Interviewer: The target is a tail fiber assembly protein from Enterobacter: MDNTYFYSAETNAFYVSSLMSDYEQAGTLPDDISEISNEWYEYLISGQATGKVITPDENGKPVLSEPEPPTPQELRDVAEGKKAQLMREAGEEIAILQDAADLGISTEEEDTTLLALRSYRVLLSRVDVDAPVWPEKP

The starting minibinder is: MSEEKEEKYEEAIEQVEKGYEKYLKYFGDGPEEMEEIREEFRKKMFSSKDKLRKLFKKVRKVSKKINNRFAKRFLQIVLNLLLFFLVQ

Structure prediction before any mutation:
Amino acid sequence: MDNTYFYSAETNAFYVSSLMSDYEQAGTLPDDISEISNEWYEYLISGQATGKVITPDENGKPVLSEPEPPTPQELRDVAEGKKAQLMREAGEEIAILQDAADLGISTEEEDTTLLALRSYRVLLSRVDVDAPVWPEKP
Amino acid sequence: MSEEKEEKYEEAIEQVEKGYEKYLKYFGDGPEEMEEIREEFRKKMFSSKDKLRKLFKKVRKVSKKINNRFAKRFLQIVLNLLLFFLVQ
Repeated sequence: MDNTYFYSAETNAFYVSSLMSDYEQAGTLPDDISEISNEWYEYLISGQATGKVITPDENGKPVLSEPEPPTPQELRDVAEGKKAQLMREAGEEIAILQDAADLGISTEEEDTTLLALRSYRVLLSRVDVDAPVWPEKP
Repeated sequence: MSEEKEEKYEEAIEQVEKGYEKYLKYFGDGPEEMEEIREEFRKKMFSSKDKLRKLFKKVRKVSKKINNRFAKRFLQIVLNLLLFFLVQ
């Protein structure tokens, strides 16, 4: 099967001729696509296999680059997001179990879970986003 | 599936697993969608081109929602491999 490959520097993504109708229907085809050879695409995939990353050069051509590790700020941002998400999820579960306890219709298992989740949420609140150690969810 | 295609598929699975492991080394865990995609990649590469196309569309949608460039990098690896197999 004969396909033509395209690359967009704007999205850092590849596109193929056989999927063009899908891209058009979804409205996801960028304006800056350029054709690349099958040989160049295979070269890039081979380099990706060795741990390199594909990025556009100054002319918008896809090339292989050495990956950079995350900065301390990037690590912190991810940890902050995770902490906020886990706190929110725990709070939602706690609220339901607390309602059951307040109404006097909670089971003993639900009461035990409530205590475990409240302890877990307290530990979450204390997670240092610069050196995270995540408590296990009950 | 021919021996050559099976060998390339196994290499692709290893590539995805190593990319996921690298992400976990930096961040400890990943978004639930990344784990789902990792598992689907392992399973769907042996099925049909329709299933491969569905996974490709899913990965692209997840990649647009994620702001973390390292999660995007993992998803890029998966997208490039899916595209490679879709056109074989």

All structures and effects discussed here are computed predictions, not measurements.

The first round makes the binder replacements L55F and R69V. What happens?

Designer: The pair is predicted to boost binding and becomes the reference for further edits. On helix 4, R69 forms a salt bridge with target E74, whereas valine packs against that residue, so the charge pair seems dispensable. Position 55 makes no steady contact either way, and neither replacement can take sole credit.

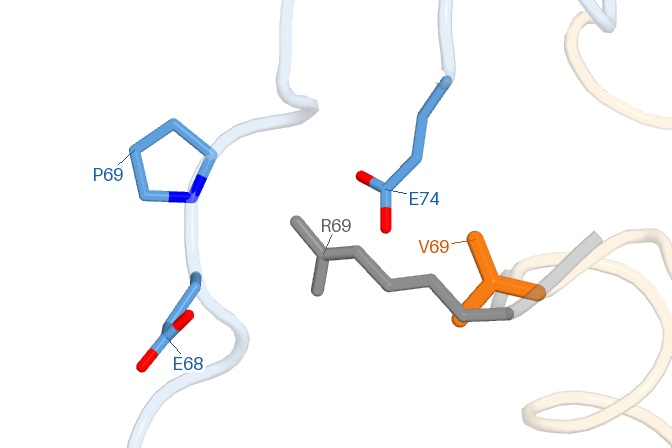
R69V near target E68, P69 and E74, with the old side chain gray, the new one orange and target residues blue. Dashes in these pictures mark polar contacts in a single prediction; some don't hold up in repeat predictions, and the text doesn't count them.

Interviewer: Next, D29H, L81M and L83V?

Designer: They rank worse, so the reference stays. L83, on helix 4, lies against target Y5, F14, Y15 and V16; the shorter valine keeps only F14, suggesting this hydrophobic patch needs reach. Loop position 29 moves from target G81 to L86, while 81 remains marginal.

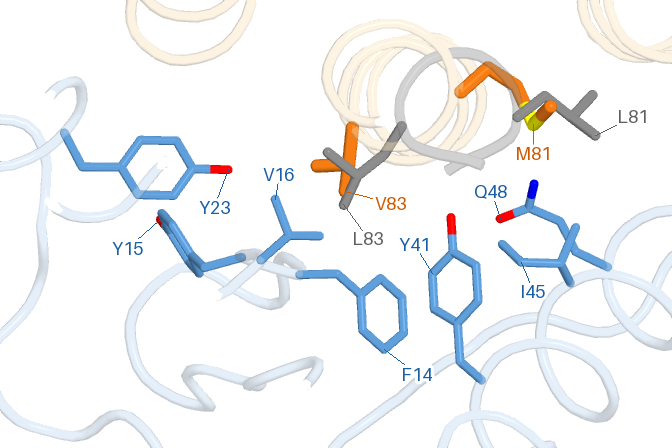
L83V and L81M beside target F14, Y15, V16 and Y41.

Interviewer: What about P31Q, F70W and F84Q?

Designer: Predicted binding diminishes. On helix 4, F70 packs against target P70, E74 and V78, and the bulkier tryptophan loses V78. Q84 keeps target Y41 and trades E42 for I45, but gives up aromatic packing. Q31 only grazes the target.

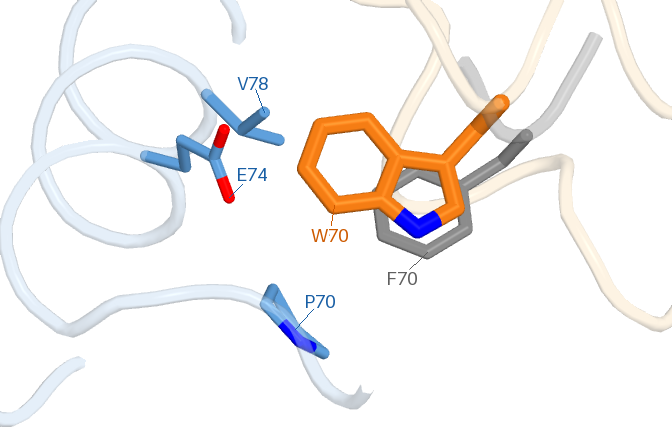
F70W with target P70, E74 and V78.

Interviewer: And E32Y, F70V and L83M?

Designer: This set ranks worse. Tyrosine on helix 2 removes a like-charge encounter with target E89 and packs on Q85, while methionine keeps leucine's partners. The cost may lie with the small V70, which retains only target V78.

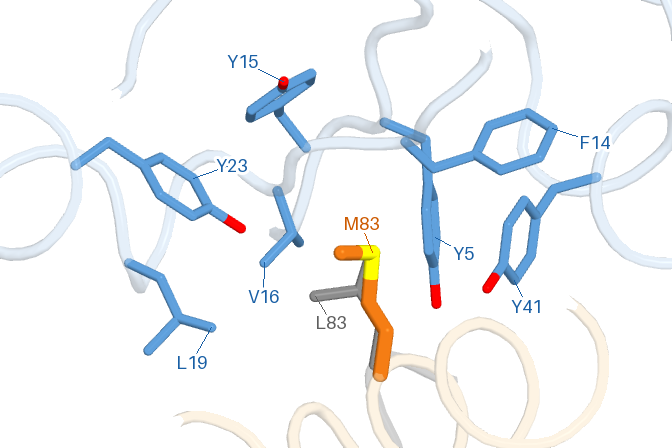
L83M among target Y5, F14, Y15 and V16.

Interviewer: How do Q76L, N80K and L81I fare?

Designer: They rank far worse, and no reliable binding arrangement emerges. In the reference, binder Q76 hydrogen-bonds to the target's I54 backbone, and binder N80 to Y41 and Q48. Leucine has no polar side chain and lysine is long and charged, so disrupting this polar stretch of helix 4 is a plausible cause.

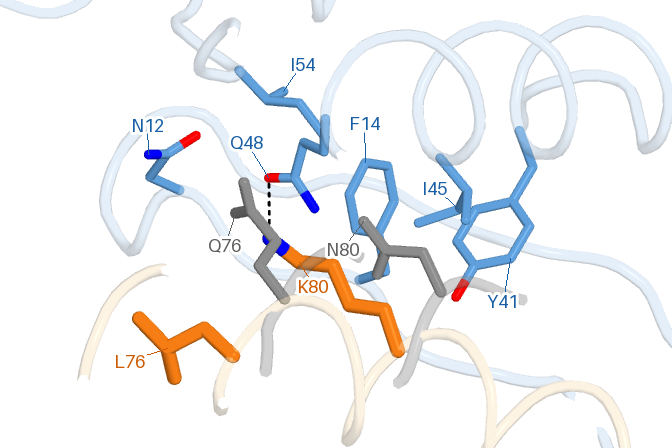
N80K and Q76L near target F14, Y41, Q48 and I54.

Interviewer: What comes of N67H, I77V and V87A?

Designer: Together they are predicted to boost binding, giving a new reference. Near the binder's end, alanine gives up valine's contact with target V16, keeps N3 and Y5, and adds a backbone hydrogen bond to N3. Perhaps a smaller side chain lets the backbone approach. V77 largely withdraws from target Q48, and loop position 67 still has no steady partner.

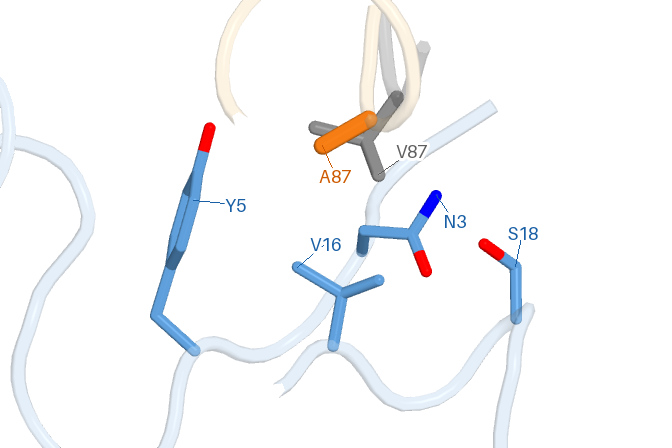
V87A beside target N3, Y5 and V16.

Interviewer: Then Q15M, R53K and V69R?

Designer: The result ranks worse, although R69 restores the salt bridge to target E74. On helix 1, methionine loses glutamine's packing on target Q48 and its hydrogen bond to the A49 backbone. On helix 3, K53 still pairs with target D22 but leaves L19, and binder K57 loses D22. Any of these losses could matter.

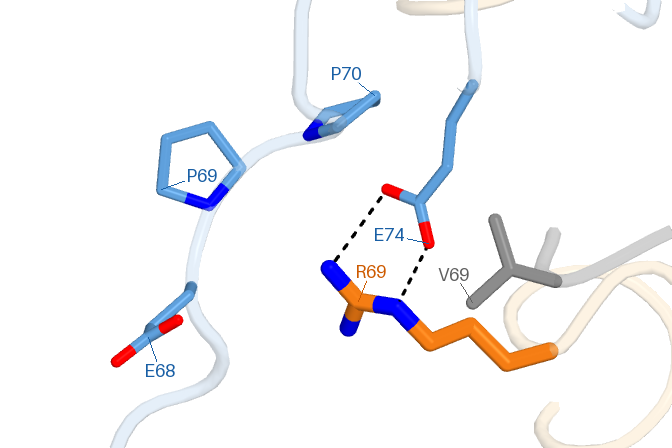
V69R near target P70 and E74.

Interviewer: What do G28I and V62I do?

Designer: They diminish predicted binding, and the contacts don't explain why. Loop position 28 only brushes target K82 before and after, and 62 makes no steady contact. The loop may need glycine's flexibility.

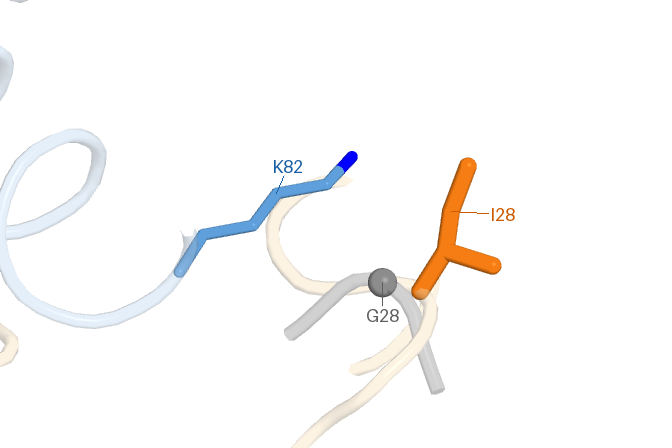
G28I next to target K82.

Interviewer: Suppose we take K22L, R60V and F70R?

Designer: That ranks worse, and the binder shifts on the target. R70 keeps target P70 and gains polar bonds to E68 and E74, but abandons the hydrophobic L75 and V78. On helix 3, valine cannot replace R60's hydrogen bond to the target's F14 backbone. Position 22 loses a faint touch on target G51.

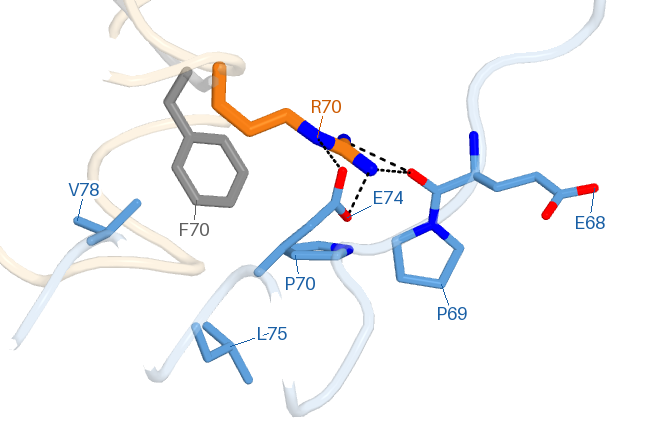
F70R among target E68, P70, E74, L75 and V78.

Interviewer: How about R73K and Q76Y?

Designer: Predicted binding drops sharply. On helix 4, R73 hydrogen-bonds to the target's E68 backbone, while lysine finds no steady partner, so charge alone seems insufficient. Q76 lightly touches target N12, Q48, V53 and I54; tyrosine only skims T11 and N12.

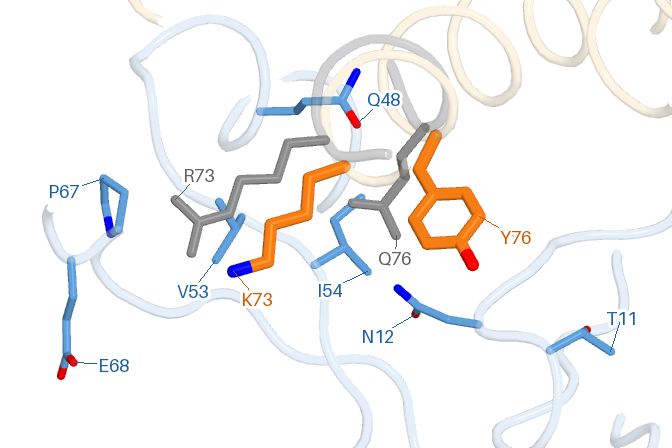
Q76Y and R73K near target N12, V53, I54 and E68.

Interviewer: And Y26W, R73H and L83I?

Designer: They rank worse, with the binder repositioned. On helix 1, tryptophan gains packing on target P69 and P70, but histidine loses the bond to target E68, possibly for lack of reach. I83 exchanges target Y15 for Y5.

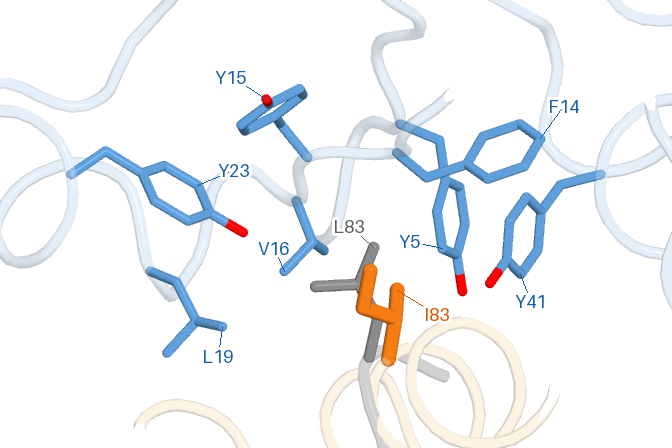
L83I beside target Y5, F14, Y15 and V16.

Interviewer: What is the effect of R53K and F70Y?

Designer: The ranking is essentially unchanged, and the reference stands. This time lysine preserves both the salt bridge to target D22 and packing on L19. Tyrosine loses target L75 but still covers P70 and V78, suggesting that a similarly sized ring suffices.

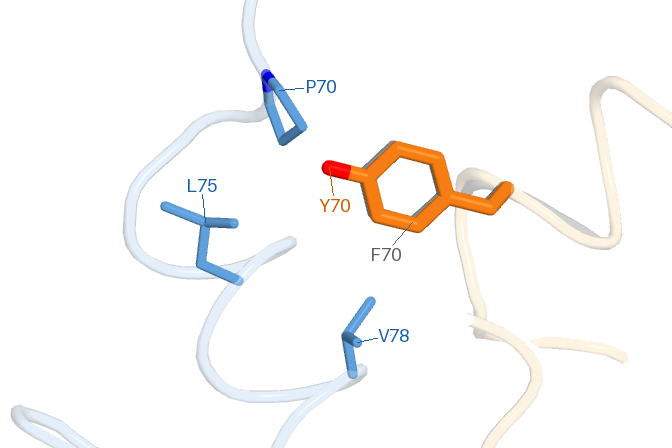
F70Y with target P70, L75 and V78.

Interviewer: Next come F56A, R60A and R73Y.

Designer: These rank far worse. The arginines' hydrogen bonds to the target backbone, at F14 and E68, both vanish, and Y73 merely grazes target V53. Alanine at 56 drops a slight contact with target L19. The arginines look important, though their effects aren't separated.

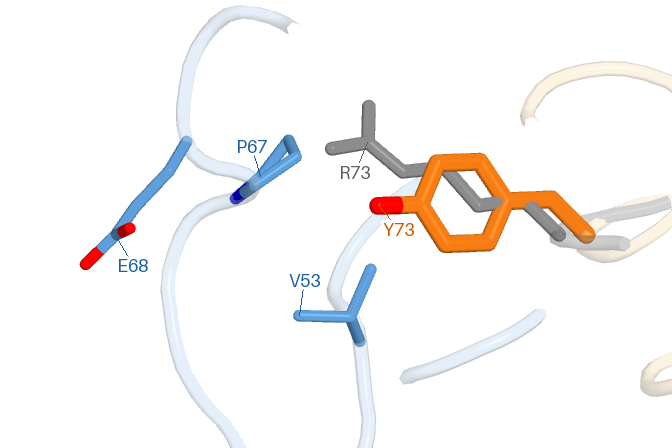
R73Y near target V53, P67 and E68.

Interviewer: What about E32D and A87V?

Designer: The pair is predicted to diminish binding. Valine regains target V16 but loses the backbone hydrogen bond to N3, consistent with alanine fitting better. Aspartate no longer sits near target E89 and barely reaches Q85; it could also contribute.

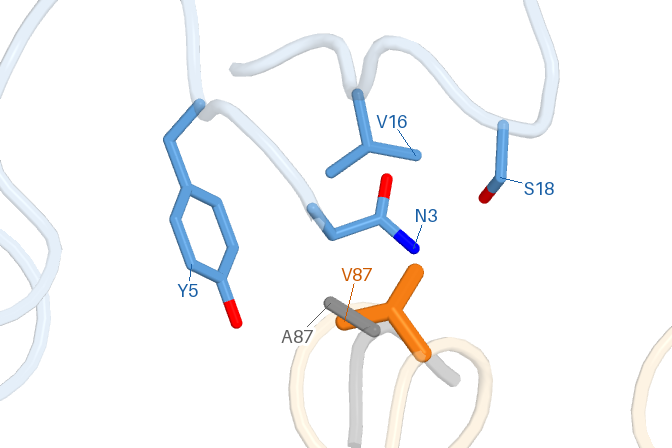
A87V beside target N3, Y5 and V16.

Interviewer: And E32K, R60Q and Q88D?

Designer: They rank worse. Lysine might be expected to attract target E89, yet it makes no steady contact. Glutamine fails to keep R60's bond to target F14, and the terminal aspartate loses light contacts with target M1 and Y5.

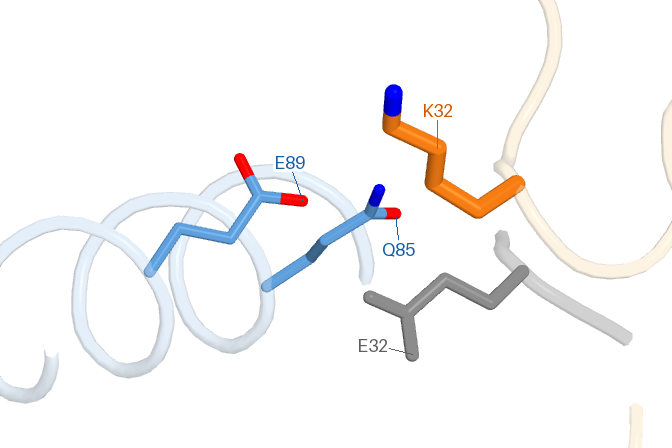
E32K near target Q85 and E89.

Interviewer: How do N68L and V69H turn out?

Designer: Binding is predicted to diminish. In the loop before helix 4, leucine keeps asparagine's contact with target V78 and adds E74, but H69 hardly touches E74, where valine packs. Binder R53 also loses target L19, so the local gain may be offset.

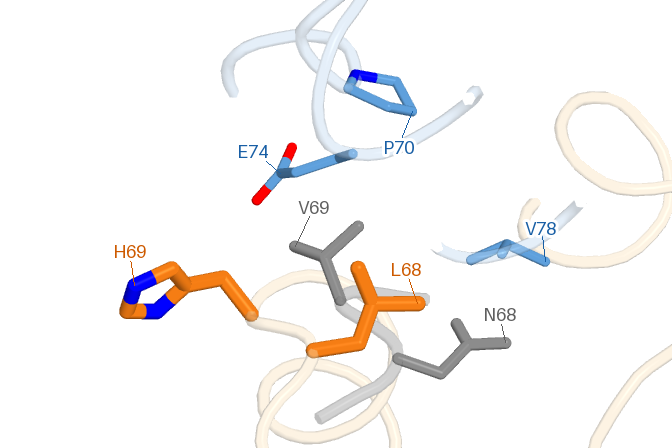
V69H and N68L with target P70, E74 and V78.

Interviewer: What happens with Q15D, L83V and F84Y?

Designer: They rank far worse. The shorter aspartate loses target Q48 and the hydrogen bond to A49. V83 leaves target F14, Y15 and V16 for Y5 and Y41. Since Y84 keeps target Y41 and E42, the other replacements are likelier causes.

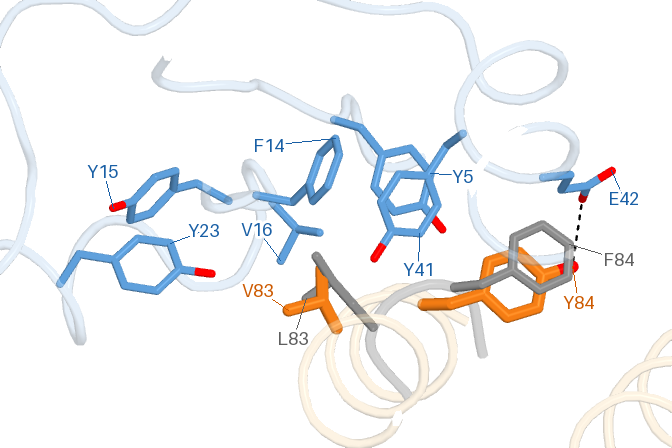
L83V and F84Y near target Y5, F14, V16, Y41 and E42.

Interviewer: And Q15M, Y20F and F84L?

Designer: Predicted binding diminishes greatly. Methionine again retains only packing on target A49, and binder K57 again loses target D22. L84 holds target Y41 but not E42, perhaps lacking the ring's breadth. Position 20 has no steady contact either way.

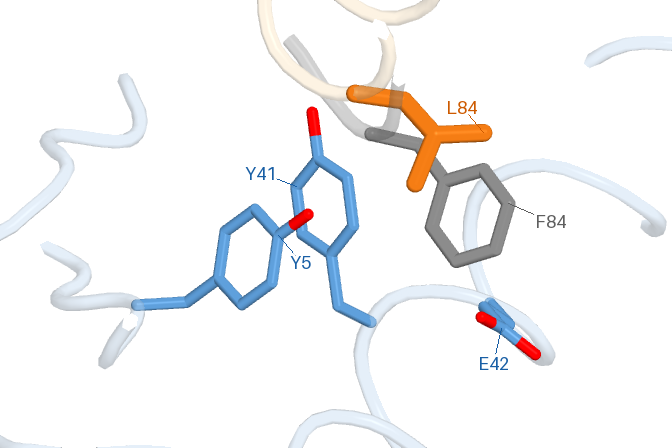
F84L beside target Y5, Y41 and E42.

Interviewer: Which design comes out best, and what does this target want?

Designer: The sixth round's design, carrying L55F, N67H, R69V, I77V and V87A, ranks above the start and has a confidently predicted interface: MSEEKEEKYEEAIEQVEKGYEKYLKYFGDGPEEMEEIREEFRKKMFSSKDKLRKFFKKVRKVSKKIHNVFAKRFLQVVLNLLLFFLAQ

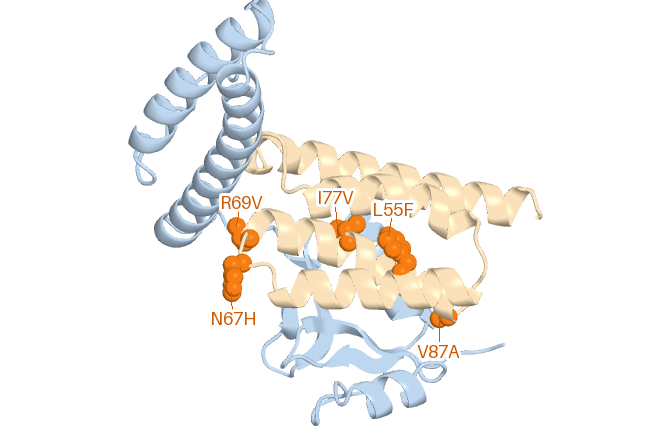
The final complex, with the target pale blue, the binder pale orange and side chains that differ from the start as orange spheres.

Designer: Because the replacements come in groups, individual preferences are inferences. The predictions favor hydrophobic packing along binder helix 4: phenylalanine or tyrosine at 70 against target P70 and V78, leucine at 83 against target F14, Y15 and V16, and phenylalanine at 84 against target Y41. Small side chains appear to suit 69 and 87, valine and alanine respectively.

They also favor keeping the polar anchors: binder Q15 to target A49, R60 to target F14, R73 to target E68, and N80 to target Y41 and Q48. Positive charges at binder 53 and 57 complement target D22. Avoid shortening 83, departing far from phenylalanine's shape at 70, or trading these hydrogen bonds for extra packing or charge elsewhere.